# Reshaping a minibinder against an S1 RNA-binding domain

Our target comes from an S1 RNA-binding domain-containing protein of the Bacillaceae: DVVEGTVQRLTDFGAFANVGGVDGLVHISRISHERVEQPSEVLEQAQKVKVKVISVDADKQRISLSIKAAQPGPWENVAGEIKVG

We start with this minibinder of 70 residues: SSENEMIIDMPLDYAEELAKQGKTPSPEEIPDAVRFVRKIREEGFNVLKREIAKDLDGEPIFRVTIERAN

Predicted structure:
Amino acid sequence: DVVEGTVQRLTDFGAFANVGGVDGLVHISRISHERVEQPSEVLEQAQKVKVKVISVDADKQRISLSIKAAQPGPWENVAGEIKVG
Amino acid sequence: SSENEMIIDMPLDYAEELAKQGKTPSPEEIPDAVRFVRKIREEGFNVLKREIAKDLDGEPIFRVTIERAN
Repeated sequence: DVVEGTVQRLTDFGAFANVGGVDGLVHISRISHERVEQPSEVLEQAQKVKVKVISVDADKQRISLSIKAAQPGPWENVAGEIKVG
Repeated sequence: SSENEMIIDMPLDYAEELAKQGKTPSPEEIPDAVRFVRKIREEGFNVLKREIAKDLDGEPIFRVTIERAN
């Protein structure tokens, strides 16, 4: 369920991206595994990004997106698993 | 239909704690939700609706319906 979107607009609370003609927001907390204060730190307008659709309103064809969820988790980049400590 | 309306969702990190209490707080009781709405209005959007909802994985989210008015 990972699809490609195109960044349309950057705001203080996130980035709007278009996916297949439908606009959705990537909340700033869902942009990167690293803390981001402003979306422009890691994104720019017209940038193509891989996103996962995390919420839909099918009656109005509205969607919400996550870039973070579309990427390999920290565990896929690290050979091992984290234990509850 | 209203093509100038969008949903914008904020994750809520309280899901397990709220389930333990059996309560669903109002958006006015969640500081992060209040701040999210403020930032939305500061960006020039009109807020049409606010609600607690769940994403496709069943995780709690704060959903704001906005209008691209400004």

Let's begin at the site. The binder's first strand runs across the target's strands, meeting Leu25, His27, Arg62 and Ser64. Its second helix and second strand gather around target Phe13, and a loop reaches target Ile54. Every structure and binding outcome here is computed by a prediction model, not measured.

At each step, we make substitutions in the best binder so far, the working design, and compare the variant with it.

## 1. Met10→Glu/Lys54→Arg63 region: Met10→Glu/Lys54→Gly/Arg63→Ile

Binder Met10 rests against target His27, Arg63 hydrogen-bonds to target Ser55, and Lys54 has no lasting contact. This variant is predicted to bind far less tightly than the working design, and it has no reliable pose. Losing the hydrogen bond could matter, as could putting flexible glycine in a strand, but we cannot separate the effects.

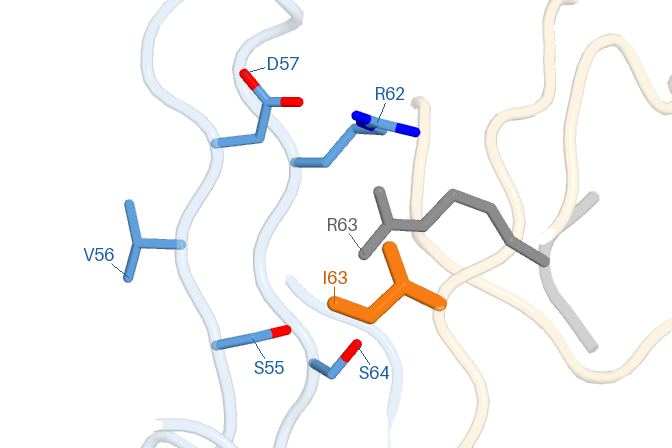
Arg63→Ile near target Ser55 and Arg62, with the old side chain gray, the new one orange and target residues blue. These views use one predicted model apiece and draw its polar contacts as dashes; the description keeps to bonds found in a majority of the models.

## 2. Phe36→Leu

Now the binder changes at Phe36, which touches target Phe13 and His27 from the second helix. What follows is a large gain in predicted binding, and we carry it forward.

Leucine keeps both partners. Elsewhere, the backbone of binder Asp9 gains a hydrogen bond to target Arg30, while Pro11 leaves target His27. Perhaps the smaller hydrophobic side chain fits these rings better and lets the first strand settle.

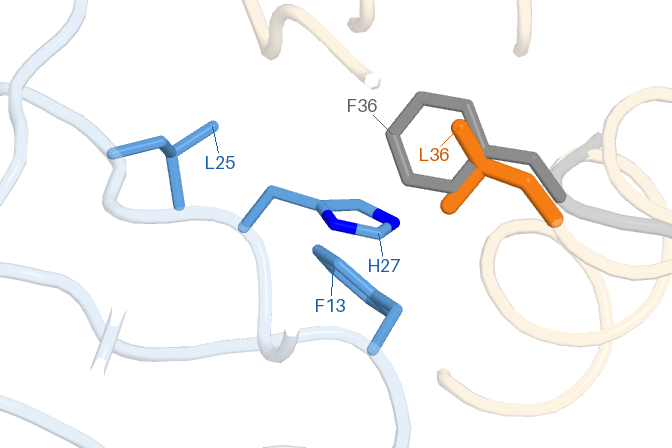
Phe36→Leu beside target Phe13, Leu25 and His27.

## 3. Asp9→Ala/Leu36→Met/Ile61→Trp/Arg68→Gly

Binder Asp9 hydrogen-bonds to target Arg30, Ser55 and Ser64, and Leu36 meets the two rings. On the third strand, Ile61 grazes target Arg30 and Ser55, and Arg68 lies near target Arg9. If these substitutions go in, predicted binding weakens sharply.

No convincing complex emerges. Alanine cannot make aspartate's side-chain hydrogen bonds, and tryptophan may crowd the same area.

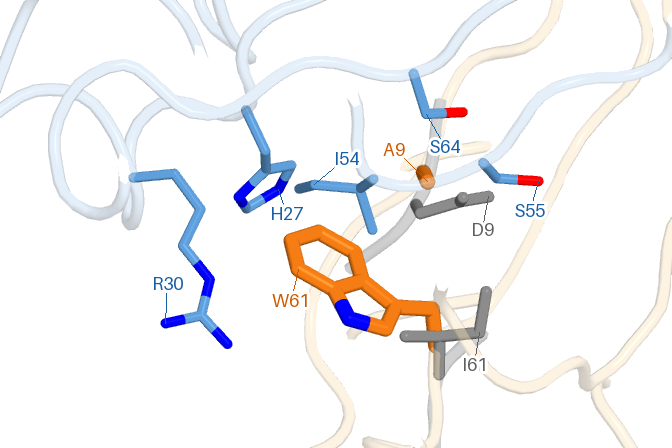
Asp9→Ala/Ile61→Trp near target Arg30, Ser55 and Ser64.

## 4. Met6→His/Lys54→Arg/Ile61→Val/Ile66→Leu

Binder Met6 lies against target Phe16, Asp23, Gly24 and Leu25, and Ile66 also meets that leucine. Ile61 skims the target, and Lys54 has no regular partner. Given these substitutions, the variant is expected to surpass the working design in binding, so all four stay.

His6 holds only target Phe16, Val61 brushes target Arg30, and Arg54 remains unengaged. Leu66 now reaches target Phe13 as well as Leu25. That wider hydrophobic coverage may help, though no substitution is tested alone.

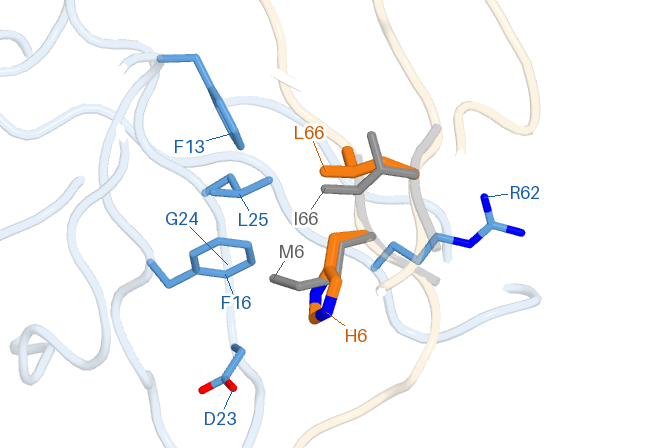
Met6→His/Ile66→Leu with target Phe13, Phe16 and Leu25.

## 5. Glu3→Leu/Asp9→Glu/Arg63→Lys

Binder Asp9 and Arg63 both hydrogen-bond to target Ser55, while Glu3 sits in a loop without a stable contact. As for this variant, it ends up with far worse predicted binding and an uncertain placement. Positions 9 and 63 keep their charges, so side-chain length and geometry may be what counts there.

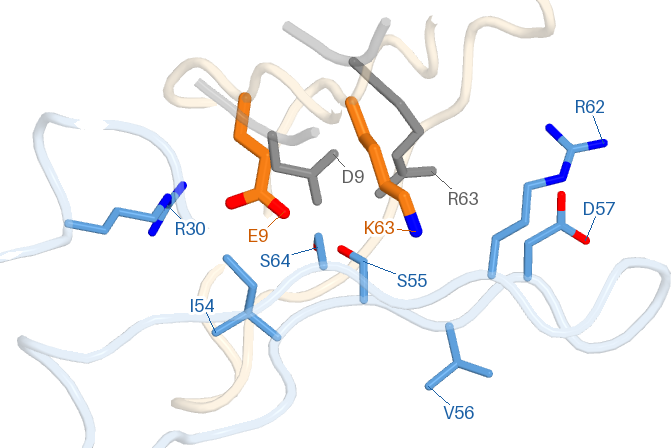
Asp9→Glu/Arg63→Lys overlaid on the earlier pose, near target Arg30, Ser55 and Ser64.

## 6. Thr24→Ile

Binder Thr24 is a loop residue with no persistent target contact. The isoleucine variant is predicted to bind about as tightly as the working design. It finds no partner either, and we keep threonine.

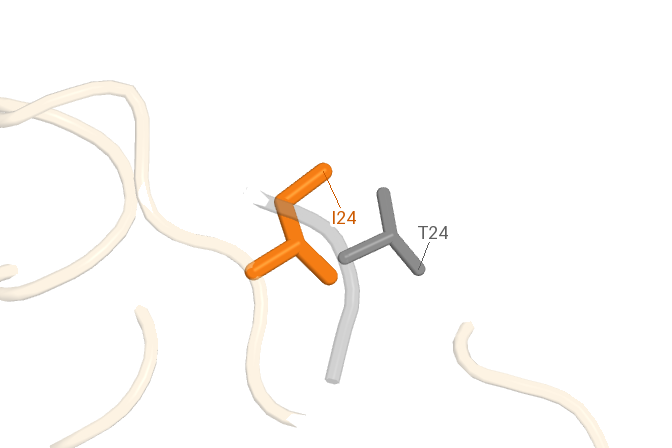
Thr24→Ile, with no target residue close enough to show.

## 7. Glu5→Arg/Pro11→Ile/Asp55→Asn/Arg63→Glu

Here the binder changes at Glu5, which forms a salt bridge with target Arg62, and at Pro11, Asp55 and Arg63, which meet target Arg30, Ile54 and Ser55, respectively. What follows is severe impairment of modelled binding.

The pose is unresolved. One plausible cause among several is that Arg5 would face another positive charge.

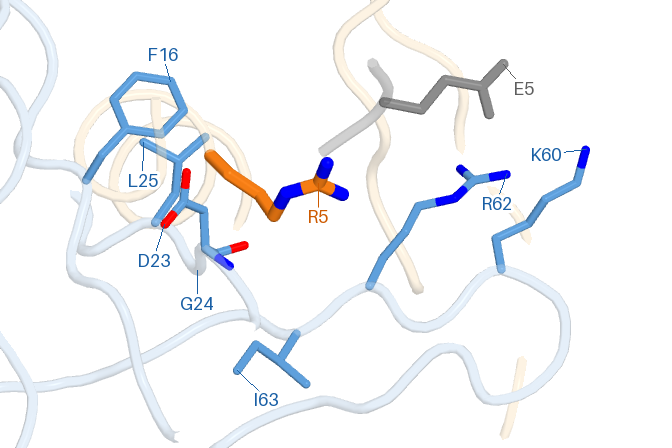
Glu5→Arg superimposed on the earlier pose, near target Lys60 and Arg62.

## 8. Thr24→Ile/Leu66→Ile/Arg68→Glu

Binder Leu66 covers target Phe13 and Leu25, Arg68 sits near the like charge of target Arg9, and Thr24 is off the interface. If we make these substitutions, predicted binding stays about the same, and the working design stands.

Ile66 keeps both partners and Glu68 forms a salt bridge with target Arg9, while binder Lys39 loses contact with target Asp12. Gains and losses may cancel.

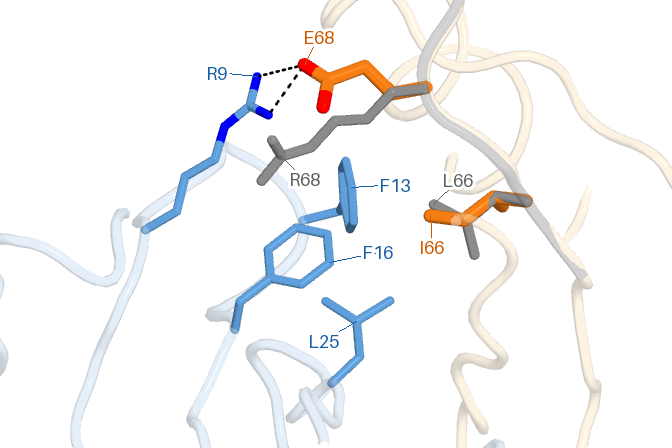
Leu66→Ile/Arg68→Glu with target Arg9, Phe13 and Leu25.

## 9. Ile8→Leu/Ile40→Thr/Glu43→Ser

All three original residues touch target Phe13. Ile8 also meets target Leu25 and His27, and Glu43 meets target Arg9, Thr11 and Asp12. Given these substitutions, the variant is expected to fall far short of the working design in binding.

We get no dependable pose. Reshaping one hydrophobic side chain and making another polar may loosen the packing around target Phe13.

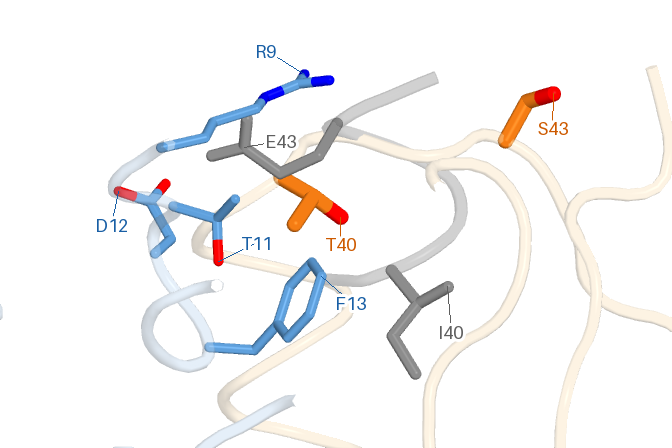
Ile40→Thr/Glu43→Ser placed on the earlier pose, beside target Thr11, Asp12 and Phe13.

## 10. Ile8→Val/Glu43→Lys/Phe45→Val/Arg63→Lys

Binder Phe45 lies against target Arg9, Phe13 and Phe16. Ile8 and Glu43 also touch target Phe13, and Arg63 bonds to target Ser55. With this set, the binder ends up binding far worse in the prediction.

It cannot be placed reliably. The two smaller valines may leave gaps in the hydrophobic patch, although either lysine could contribute.

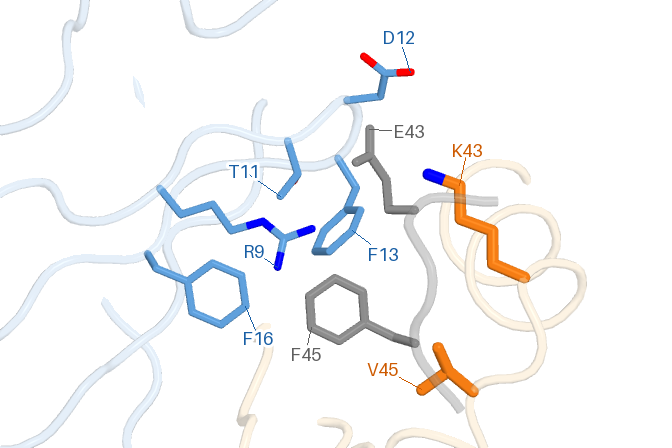
Glu43→Lys/Phe45→Val overlaid on the earlier pose, near target Arg9, Phe13 and Phe16.

## 11. Glu43→Ala

Binder Glu43 touches target Thr11, Asp12 and Phe13, and hydrogen-bonds to target Arg9 and the Asp12 backbone. The alanine variant is predicted to bind about as tightly as the working design, which we retain.

Only the bond from its backbone to target Arg9 survives. The glutamate side chain seems dispensable, perhaps because repulsion from target Asp12 offsets its contacts.

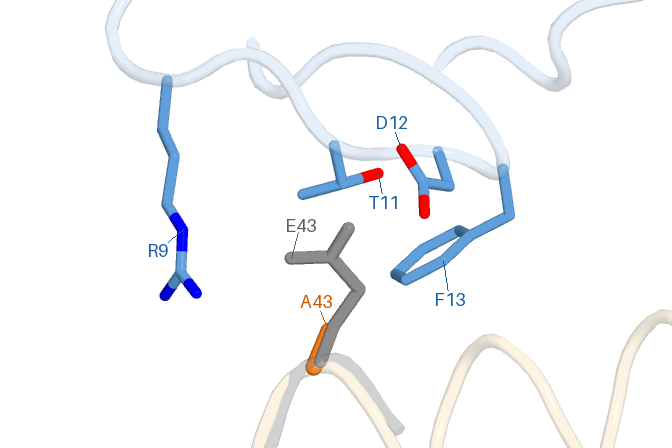
Glu43→Ala beside target Arg9, Thr11, Asp12 and Phe13.

## 12. Ile8→Tyr

The binder changes only at Ile8, which sits among target Phe13, Leu25 and His27. What follows is a large loss of predicted binding, with no settled pose. Tyrosine's ring and hydroxyl are probably too bulky or too polar for this space.

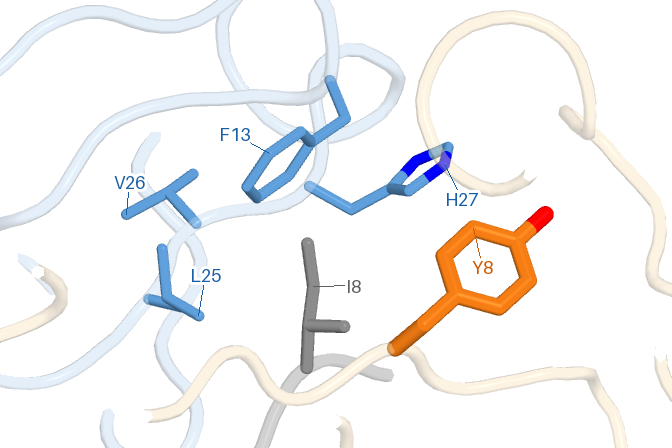
Ile8→Tyr superimposed on the earlier pose, among target Phe13, Leu25 and His27.

## 13. Pro11→Ala

Binder Pro11, on the first strand, leans against target Arg30. If alanine replaces it, predicted binding weakens greatly, and the placement becomes uncertain. Proline's ring both offers a packing surface and restrains the backbone, and either role could explain the loss.

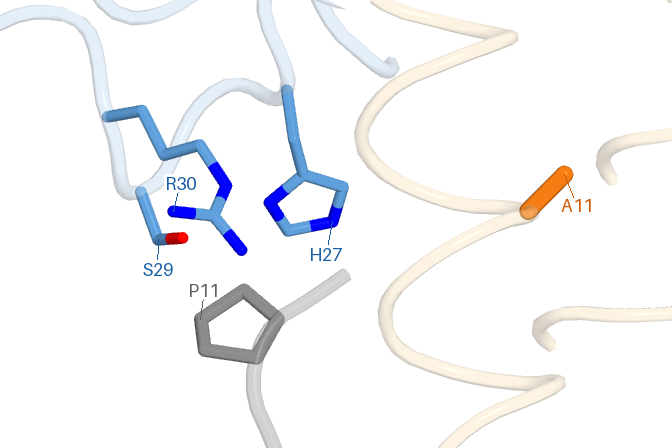
Pro11→Ala placed on the earlier pose, near target His27, Ser29 and Arg30.

## 14. Asp9→Asn/Leu36→Met/Ile40→Ala/Leu66→Ala

Binder Asp9 bonds to target Arg30, Ser55 and Ser64, while the other three residues surround target Phe13. Given these substitutions, expected binding falls well below that of the working design.

No trustworthy pose appears. Asparagine removes a charge and the alanines remove hydrophobic surface, so both regions may suffer.

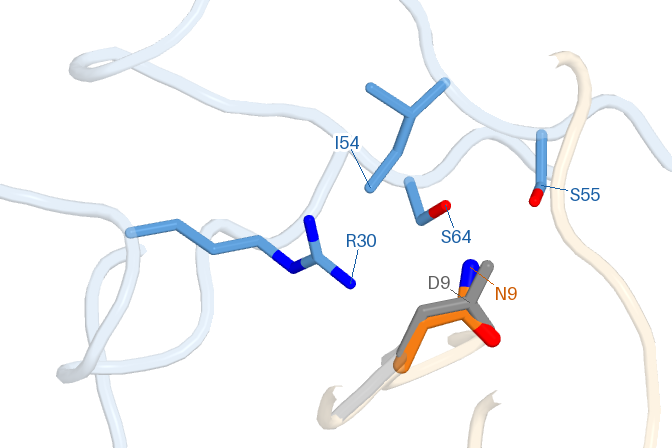
Asp9→Asn overlaid on the earlier pose, near target Arg30, Ser55 and Ser64.

## 15. Ser2→Arg/Asp9→Pro/Leu36→Val

Binder Ser2 has no lasting contact, Asp9 holds the two target serines, and Leu36 meets target Phe13 and His27. As for this combination, modelled binding ends up far worse, without a clear pose. Proline would remove the side-chain hydrogen bonds and may distort the strand, while valine may not reach the rings.

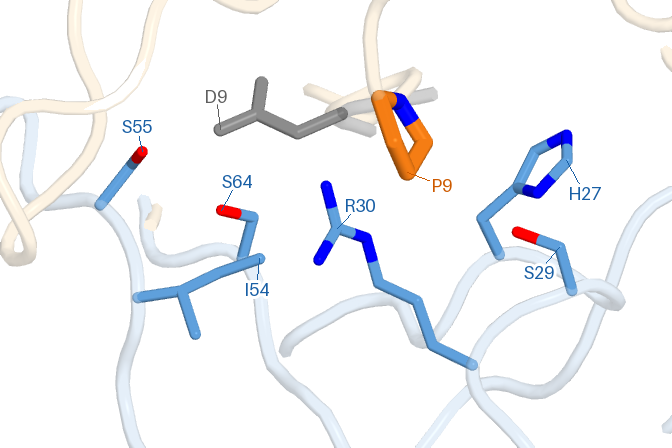
Asp9→Pro superimposed on the earlier pose, near target Arg30, Ser55 and Ser64.

## 16. Glu59→Lys

Binder Glu59, on the third strand, has no regular target partner. The lysine variant is predicted to bind about as tightly as the working design, so glutamate stays. Lysine makes no lasting contact either, which probably explains why the charge reversal is tolerated.

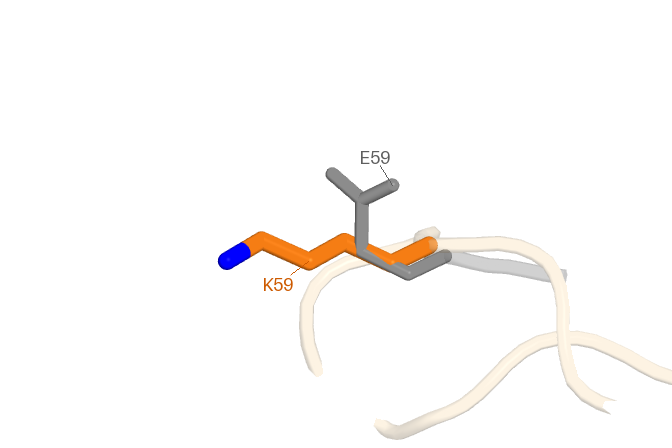
Glu59→Lys, with no target residue near enough to draw.

## 17. Ile7→Leu/Ile40→Val/Thr65→Ser

Binder Ile7 lies along target Arg62, Ile63 and Ser64, Ile40 meets target Phe13, and Thr65 grazes target Arg62. Changing all three has no net effect on predicted binding, and none is kept.

Val40 still touches target Phe13. Leu7 retains only target Arg62, which gains a hydrogen bond with Ser65 but loses its salt bridge to binder Glu5. This may be an even trade.

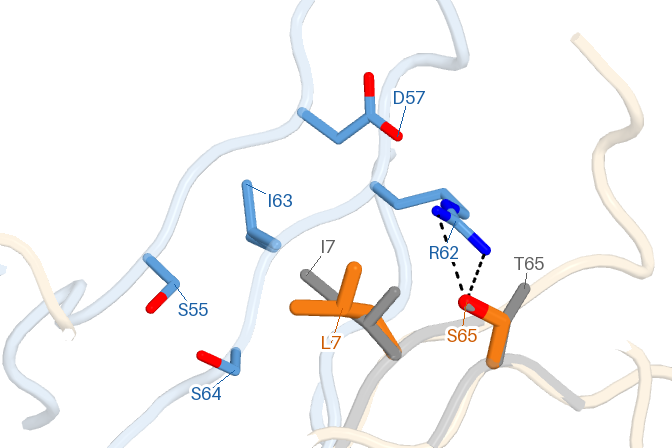
Ile7→Leu/Thr65→Ser beside target Arg62, Ile63 and Ser64.

## 18. Ser2→Pro/Pro60→Leu/Arg68→Glu

Binder Ser2 and Pro60 lack stable target contacts, and Arg68 is still near the positive target Arg9. If these substitutions are introduced, predicted binding improves, and this becomes the working design.

Glu68 forms a salt bridge with target Arg9, Pro2 brushes target Lys60, and Leu60 stays unengaged. Binder Pro11 also picks up target Ser29. Turning repulsion into attraction is an appealing explanation, but the same bridge brings no net gain in step 8, so the accompanying substitutions probably matter.

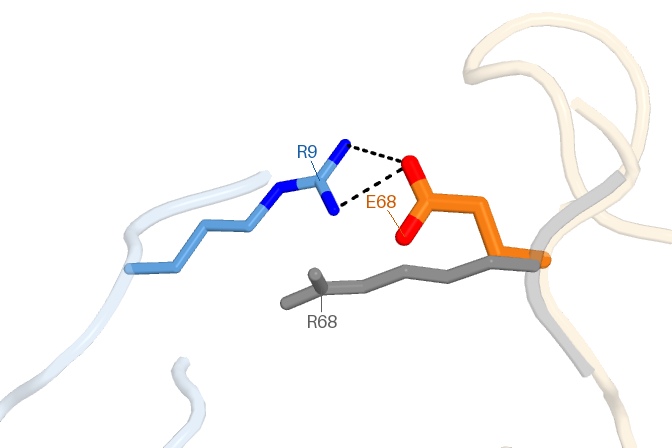
Arg68→Glu beside target Arg9.

## 19. Leu56→Val

Binder Leu56, in a loop, touches target Ile54 and Ser55 and shares a backbone-to-backbone hydrogen bond with that isoleucine. Given valine, the variant is expected to roughly equal the working design in binding, and leucine stays.

Valine loses target Ser55 but keeps both interactions with Ile54, which may be the more important ones.

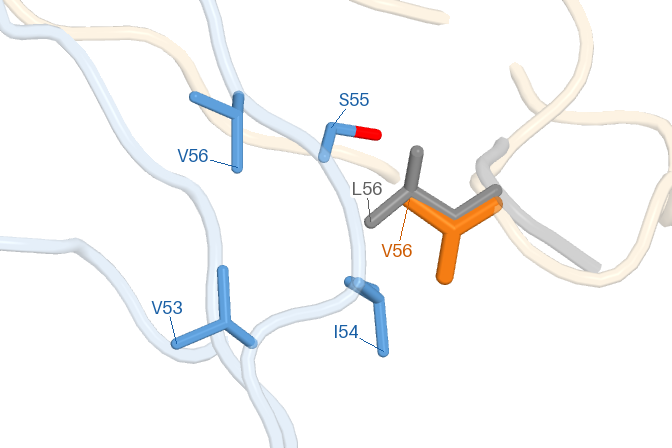
Leu56→Val beside target Ile54 and Ser55.

## What this target wants

The best design comes from step 18 and is predicted to bind far better than the start, with a confidently modelled interface. It carries Ser2→Pro/Met6→His/Phe36→Leu/Lys54→Arg/Pro60→Leu/Ile61→Val/Ile66→Leu/Arg68→Glu.

Here is its sequence: SPENEHIIDMPLDYAEELAKQGKTPSPEEIPDAVRLVRKIREEGFNVLKREIARDLDGELVFRVTLEEAN

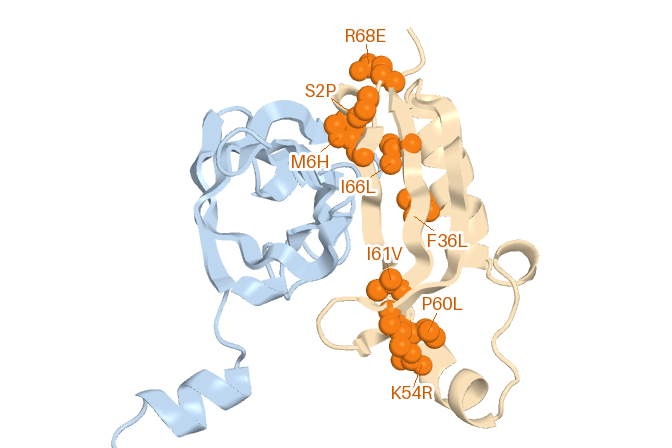
The final complex, with the target pale blue, the binder pale orange and side chains that differ from the start as orange spheres.

So what do the predictions favor? First, well-fitted hydrophobic side chains around target Phe13 and its neighbors, supplied by binder Ile8, Leu36, Ile40, Phe45 and Leu66. Bigger need not be better: leucine outperforms phenylalanine at 36, and isoleucine outperforms tyrosine at 8.

Second, they favor keeping binder Pro11 against target Arg30, and Asp9 and Arg63 as hydrogen-bond partners for target Ser55. Every variant altering 9 or 63 fares much worse, though neither is changed alone. Glutamate at 68 complements target Arg9, with its individual benefit unproven, while positions 24, 43, 56 and 59 tolerate the single substitutions tried.

The predictions argue against aromatic bulk at binder positions 8 and 36 and against trading Pro11 for alanine. More tentatively, they argue against disturbing the bonds to the target's serines or trimming several side chains around target Phe13 at once.